# Designing a minibinder against a Klebsiella AraC-type regulator

The target is an AraC-type transcriptional regulator from Klebsiella pneumoniae.

Target sequence: MLANDWRQPANQLTLSAASSLLLTHLIQHYSTVQWRLPTVTGGLAPGVKRHVLAWIDAHLDQPLTLADLAQQAGLSEFHFARMFRQSLNMAPHQYVMQQRMAKAQNLICHSALPLTEIALACGFSSPSHFSHRVKAATGLTPSQLRAAQRG

Starting binder sequence: GPPEYVDRMLELLEALYERSGGRHSEEARALYQDIARHRDTADAATFDRFAGRILEYAAQYVGLSDEEYDALMDALAVLVARFDEALRARQ

A model of the two together, with the target as the first chain:
Amino acid sequence: MLANDWRQPANQLTLSAASSLLLTHLIQHYSTVQWRLPTVTGGLAPGVKRHVLAWIDAHLDQPLTLADLAQQAGLSEFHFARMFRQSLNMAPHQYVMQQRMAKAQNLICHSALPLTEIALACGFSSPSHFSHRVKAATGLTPSQLRAAQRG
Amino acid sequence: GPPEYVDRMLELLEALYERSGGRHSEEARALYQDIARHRDTADAATFDRFAGRILEYAAQYVGLSDEEYDALMDALAVLVARFDEALRARQ
């Protein structure tokens, strides 16, 4: 019997570190290749940006996919994601979630709508997920945040 | 030809999934299977779509730093450009 037993917890940690090094290596390899891509500067054209952001704000209560947003911009999905990142300094999904949370906080603080209706209006299908996201963003549950508005 | 670039894209997705700690396996598996089904048949539009979906997967589930996310975006841009070039050379 060979005595080459690898201790599994240390091996799993080592494998996780090796996976991280592999990802870094692949990214560095492809990002350091001297390749001239079509220059994409300035991000989304101002009119396109305005349209896409307005469309997002109007549809926060619905599932929004990268394909849906790219279609509104008249761009392919990958090109849209790149242009959006350059214009907004965040991924499209991150922007959508930011806007949903801003809308939720405004409605919690400035309306009498039931909290369940606010969650739905902001695209949350789970009351517990909604409460968790609000608490993570504000430090307060939706009920606590509403109560605190009495200032 | 183009299959080798699809294989590189699948390798990136696998690395991202492992970086996530294996979380959200249904999302990763569904994307992996969809890409793999097109290994030999993807056109330029299909390959671009998959690159975008990998970026969104990473943004939602992987927790990359801003620098890592931008490096991933650059790597995918190179793959998209090389795939398109290789596809045109086959015509």

All structures and binding outcomes here are computed predictions, with no laboratory measurement behind them.

## Around target F78 and R85

Round 1 makes D70->N and M73->L in binder helix 4, and predicted affinity increases. D70 forms a salt bridge with target R85, whereas neutral N70 makes a backbone hydrogen bond to it. M73 lies against target R82 and R85, while L73 meets F78, A81 and R85. A branched hydrocarbon may fit that partly nonpolar patch better, though neither mutation can be credited alone. Both enter the working design.

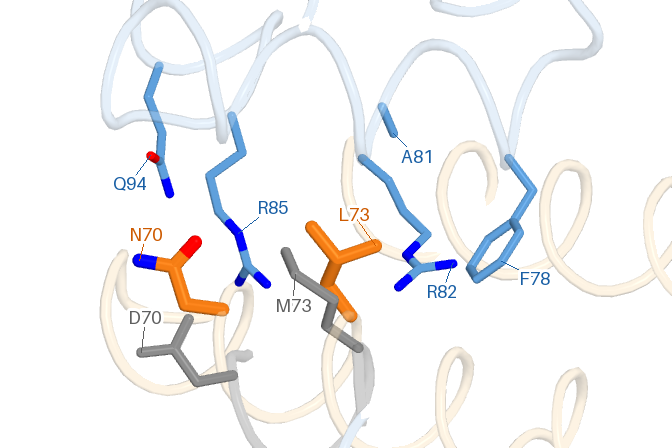
M73->L and D70->N near target F78, A81, R82 and R85, with old side chains gray, new ones orange and target residues blue. Each close-up shows one of several predicted models, with close polar atoms joined by dashes; the text counts only contacts that most of the models share.

Round 2 pairs E14->D in helix 1 with L55->T in helix 3 and is predicted to weaken binding. E14 has no steady partner, and D14 only grazes target W6. L55 touches target L66 and F78, but the smaller, polar threonine keeps just F78, and the binder shifts. Lost hydrophobic contact is a plausible cause, although the mutations are not separated. Neither is kept.

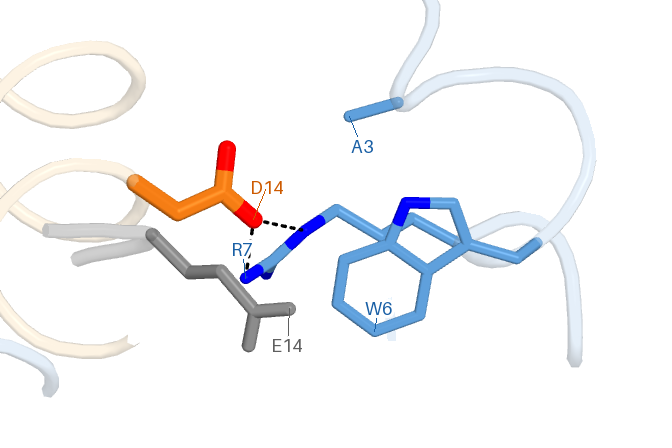
E14->D beside target A3, W6 and R7.

With D66->Y and D74->S in helix 4, round 3 sharply decreases predicted affinity. Binder position 66 trades target Q94 for R85, N89 and M90. D74's salt bridge to target R85 gives way to faint serine contacts with R85 and L37. The binder moves, and its A15 and L16 leave target L23. The missing charge, the bulky ring or both could be responsible, and the pair is dropped.

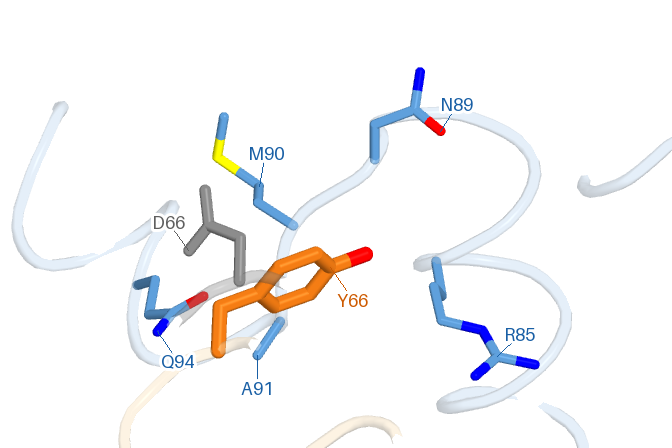
D66->Y among target R85, N89, M90 and Q94.

## Along target W6 and Y30

Round 4 tries E11->L in helix 1 and A75->V in helix 4, leaving predicted affinity about the same. E11 skims target L26, whereas L11 rests on target L22. Binder position 75 stays against target Y30, but binder L79 loses that ring. The extra hydrophobic surface brings no evident net benefit, so the working design stands.

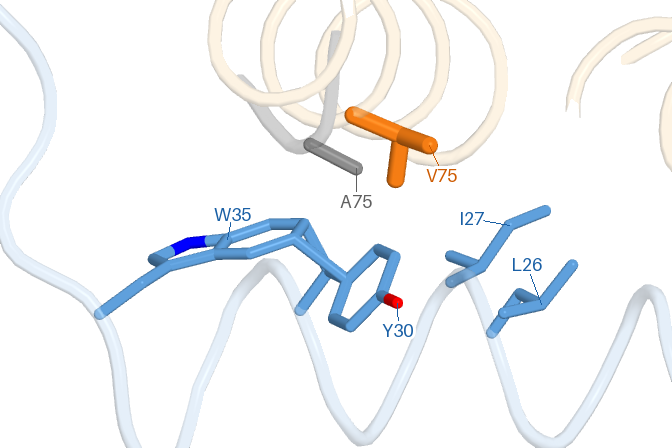
A75->V near target L26, I27, Y30 and W35.

In round 5, E14->R in helix 1 and V78->Y in helix 4 are predicted to strengthen binding. Previously without a steady partner, binder position 14 now lightly reaches target D5 and W6. Binder position 78 switches from target L37 to Y30. A positive charge near aspartate could help, as could contact between aromatic rings, but their shares are unknown. Both mutations are carried forward.

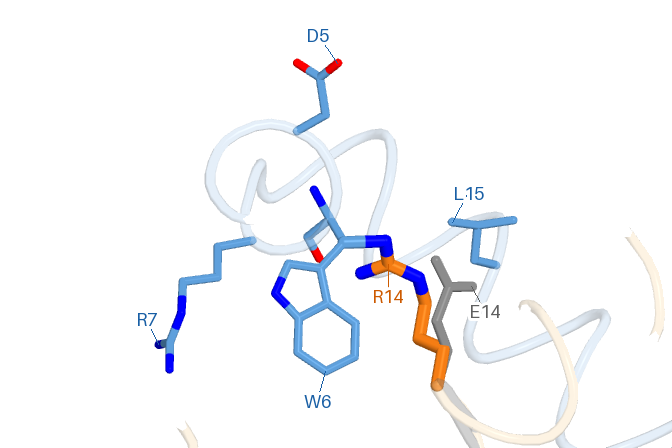
E14->R near target D5, W6, R7 and L15, with the old binder laid onto the new pose.

Round 6 makes Y17->F in helix 1, and predicted affinity holds steady. Either ring sits against target W6, suggesting that tyrosine's hydroxyl adds little here. The working design retains Y17.

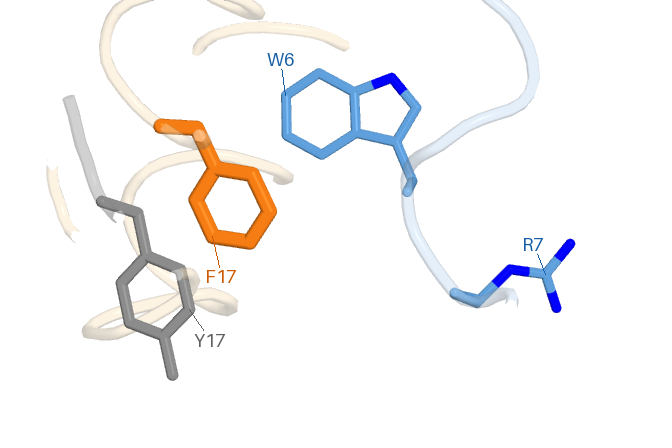
Y17->F beside target W6 and R7.

## The contact faces of binder helices 3 and 4

Round 7 introduces E56->R in helix 3, which increases predicted affinity. E56 contacts target T65 and L66 and hydrogen-bonds to the L66 backbone. R56 instead lies along target L66, A67 and E77, forming a salt bridge with E77. This lone mutation accounts for the gain, probably because a long, positive side chain suits the nearby glutamate better than another acid does. R56 joins the working design.

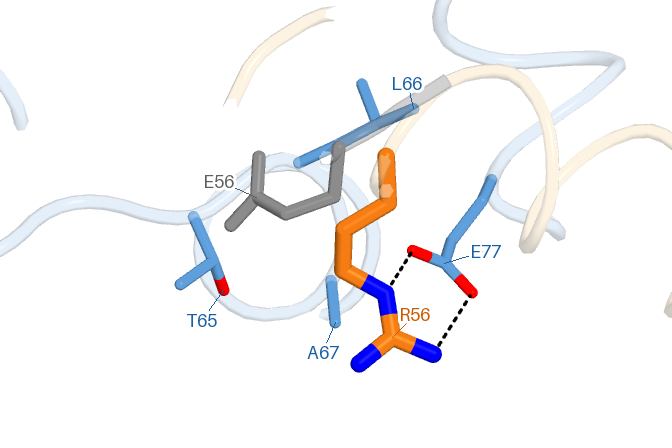
E56->R with target T65, L66, A67 and E77.

Round 8 combines Q60->K in helix 3 with A75->P in helix 4 and is predicted to weaken binding greatly. Q60's slight contact with target T65 disappears, while P75 still meets target Y30. Binder L12 loses target L26, and binder R56 loses target A67. Proline lacks the backbone NH that helices use for hydrogen bonding, making it the likelier, though unproven, cause. Both are discarded.

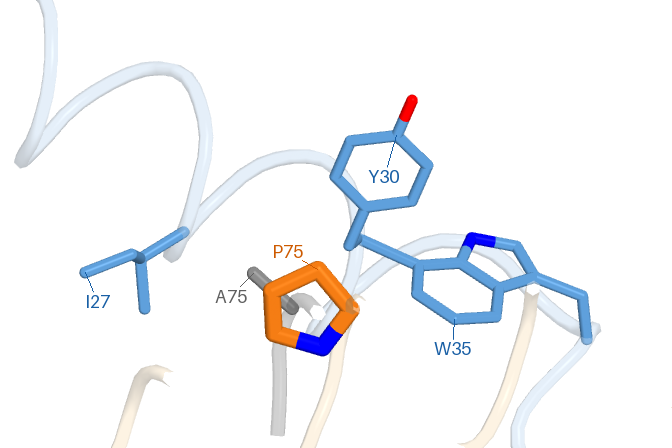
A75->P near target I27, Y30 and W35.

Round 9 makes L55->R in helix 3, and predicted affinity decreases steeply. L55 rests against target F78. With arginine there, the binder cannot be placed reliably, so new contacts cannot be read. A charge probably suits this nonpolar contact poorly, which is consistent with the threonine result in round 2. L55 stays.

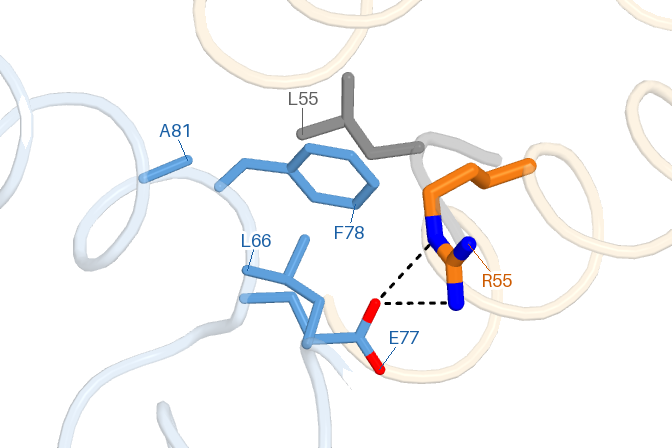
L55->R with target L66, E77, F78 and A81.

Round 10 restores starting residues in helices 3 and 4 through R56->E and N70->D, with a large decrease in predicted affinity. E56 recovers its hydrogen bond to the target L66 backbone but gives up the salt bridge to target E77. D70 replaces a backbone hydrogen bond with a salt bridge to target R85, while binder L73 loses target F78. Round 7 suggests that removing R56 explains at least part of the drop, while the role of position 70 remains unresolved. Salt bridges need not be interchangeable, and the working design keeps R56 and N70.

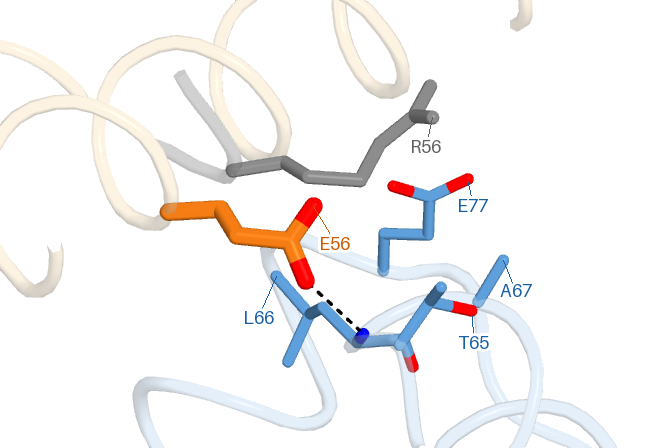
R56->E beside target T65, L66, A67 and E77.

## The surroundings of target F78 and W6

In round 11, Y17->I in helix 1 and A51->M in helix 3 are predicted to weaken binding. Isoleucine loses the contact with target W6 that both tyrosine and phenylalanine make. M51 touches target F78 as alanine does, but needs more room. Losing the ring and crowding F78 are both possible explanations. Neither mutation is adopted.

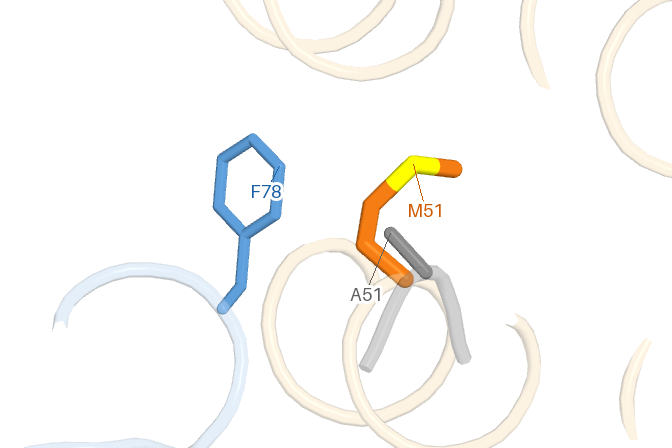
A51->M next to target F78.

Round 12 brings R53->Q in helix 3 and V80->R in helix 4, and predicted affinity decreases. Binder position 53 only brushes target E77 either way. R80 keeps valine's contact with target F78, but binder D48 loses its hydrogen bond to target S76. A long, charged side chain may disturb this corner, though its effect is not isolated. The pair is set aside.

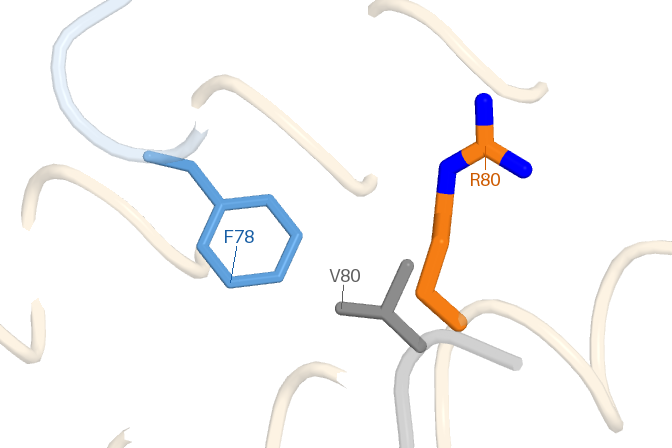
V80->R beside target F78.

Round 13 tests Y32->K in helix 2, with essentially no change in predicted affinity. Lysine touches target W6 as tyrosine does, perhaps through its hydrocarbon stem. The binder shifts and its L12 leaves target L26, and the contacts do not explain why this is tolerated. Y32 remains.

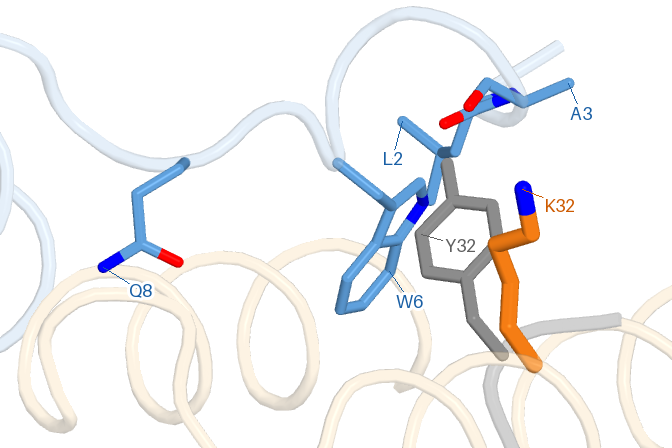
Y32->K near target L2, A3, W6 and Q8.

In round 14, A51->F in helix 3 is predicted to weaken binding substantially. Both side chains contact target F78, but with phenylalanine present, binder R56 loses target L66, A67 and E77. The ring may hold helix 3 away from the target, an example of how added bulk can cost contacts farther along a helix. The working design keeps alanine.

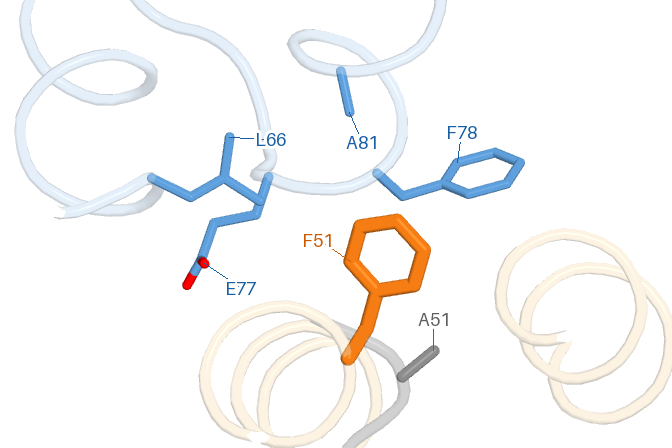
A51->F with target L66, E77, F78 and A81.

Round 15 puts A51->V and R56->Y into helix 3, and predicted affinity decreases sharply. Beforehand, A51 meets target F78 and R56 pairs with target E77. Afterward, no trustworthy arrangement of the complex emerges. Valine adds bulk and tyrosine cannot form the salt bridge, so either could contribute. Neither is retained.

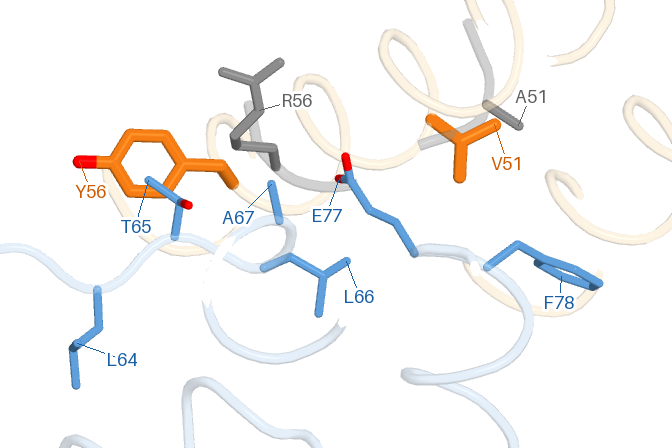
R56->Y and A51->V near target L66, A67, E77 and F78.

Round 16 makes L76->A in helix 4 and leaves predicted affinity roughly level. Both side chains have only glancing contact with target F78, so this position seems to supply little to the interface. L76 is kept.

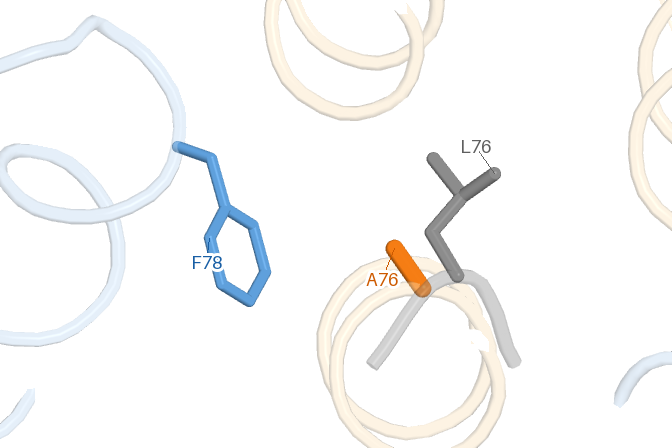
L76->A next to target F78.

## The whole interface

The best design is the working design from round 7, carrying E14->R, E56->R, D70->N, M73->L and V78->Y. Its predicted binding is far stronger than that of the starting binder, and its interface is modelled with confidence.

Final binder sequence: GPPEYVDRMLELLRALYERSGGRHSEEARALYQDIARHRDTADAATFDRFAGRILRYAAQYVGLSDEEYNALLDALAYLVARFDEALRARQ

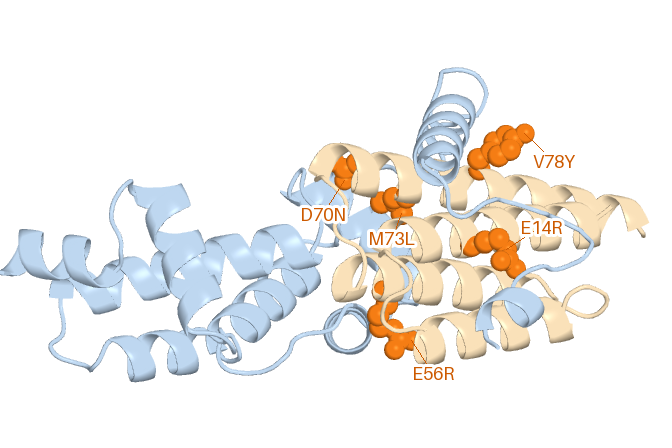
The final complex, with the target pale blue, the binder pale orange and side chains that differ from the start as orange spheres.

The predictions favor a close, mostly nonpolar fit around target F78, supplied by binder A51, L55, L73, A77 and V80. Position 51 appears to need a small side chain and position 55 a hydrophobic one such as leucine.

Around that patch, they favor matched polar partners. Binder R56 opposite target E77 has the clearest support, because its gain is seen in isolation. The best model also has binder N70 and D74 engaging target R85, binder D48 hydrogen-bonding to target S76, and binder D66 to target Q94, although none is tested alone.

Toward the target's N-terminus, the favored design places an aromatic ring at binder position 17 against target W6, and binder L12, A15 and L16 against target L23 and L26. Binder R14, beside target W6, and binder Y78, against target Y30 and W35, are supported as a pair. Binder positions 32 and 76 tolerate the substitutions tried.

The predictions argue most directly against bulk at binder position 51, arginine at 55 and glutamate at 56. Paired mutations also suggest avoiding proline at 75, tyrosine at 66, arginine at 80, and the loss of the ring at 17 or the acid at 74.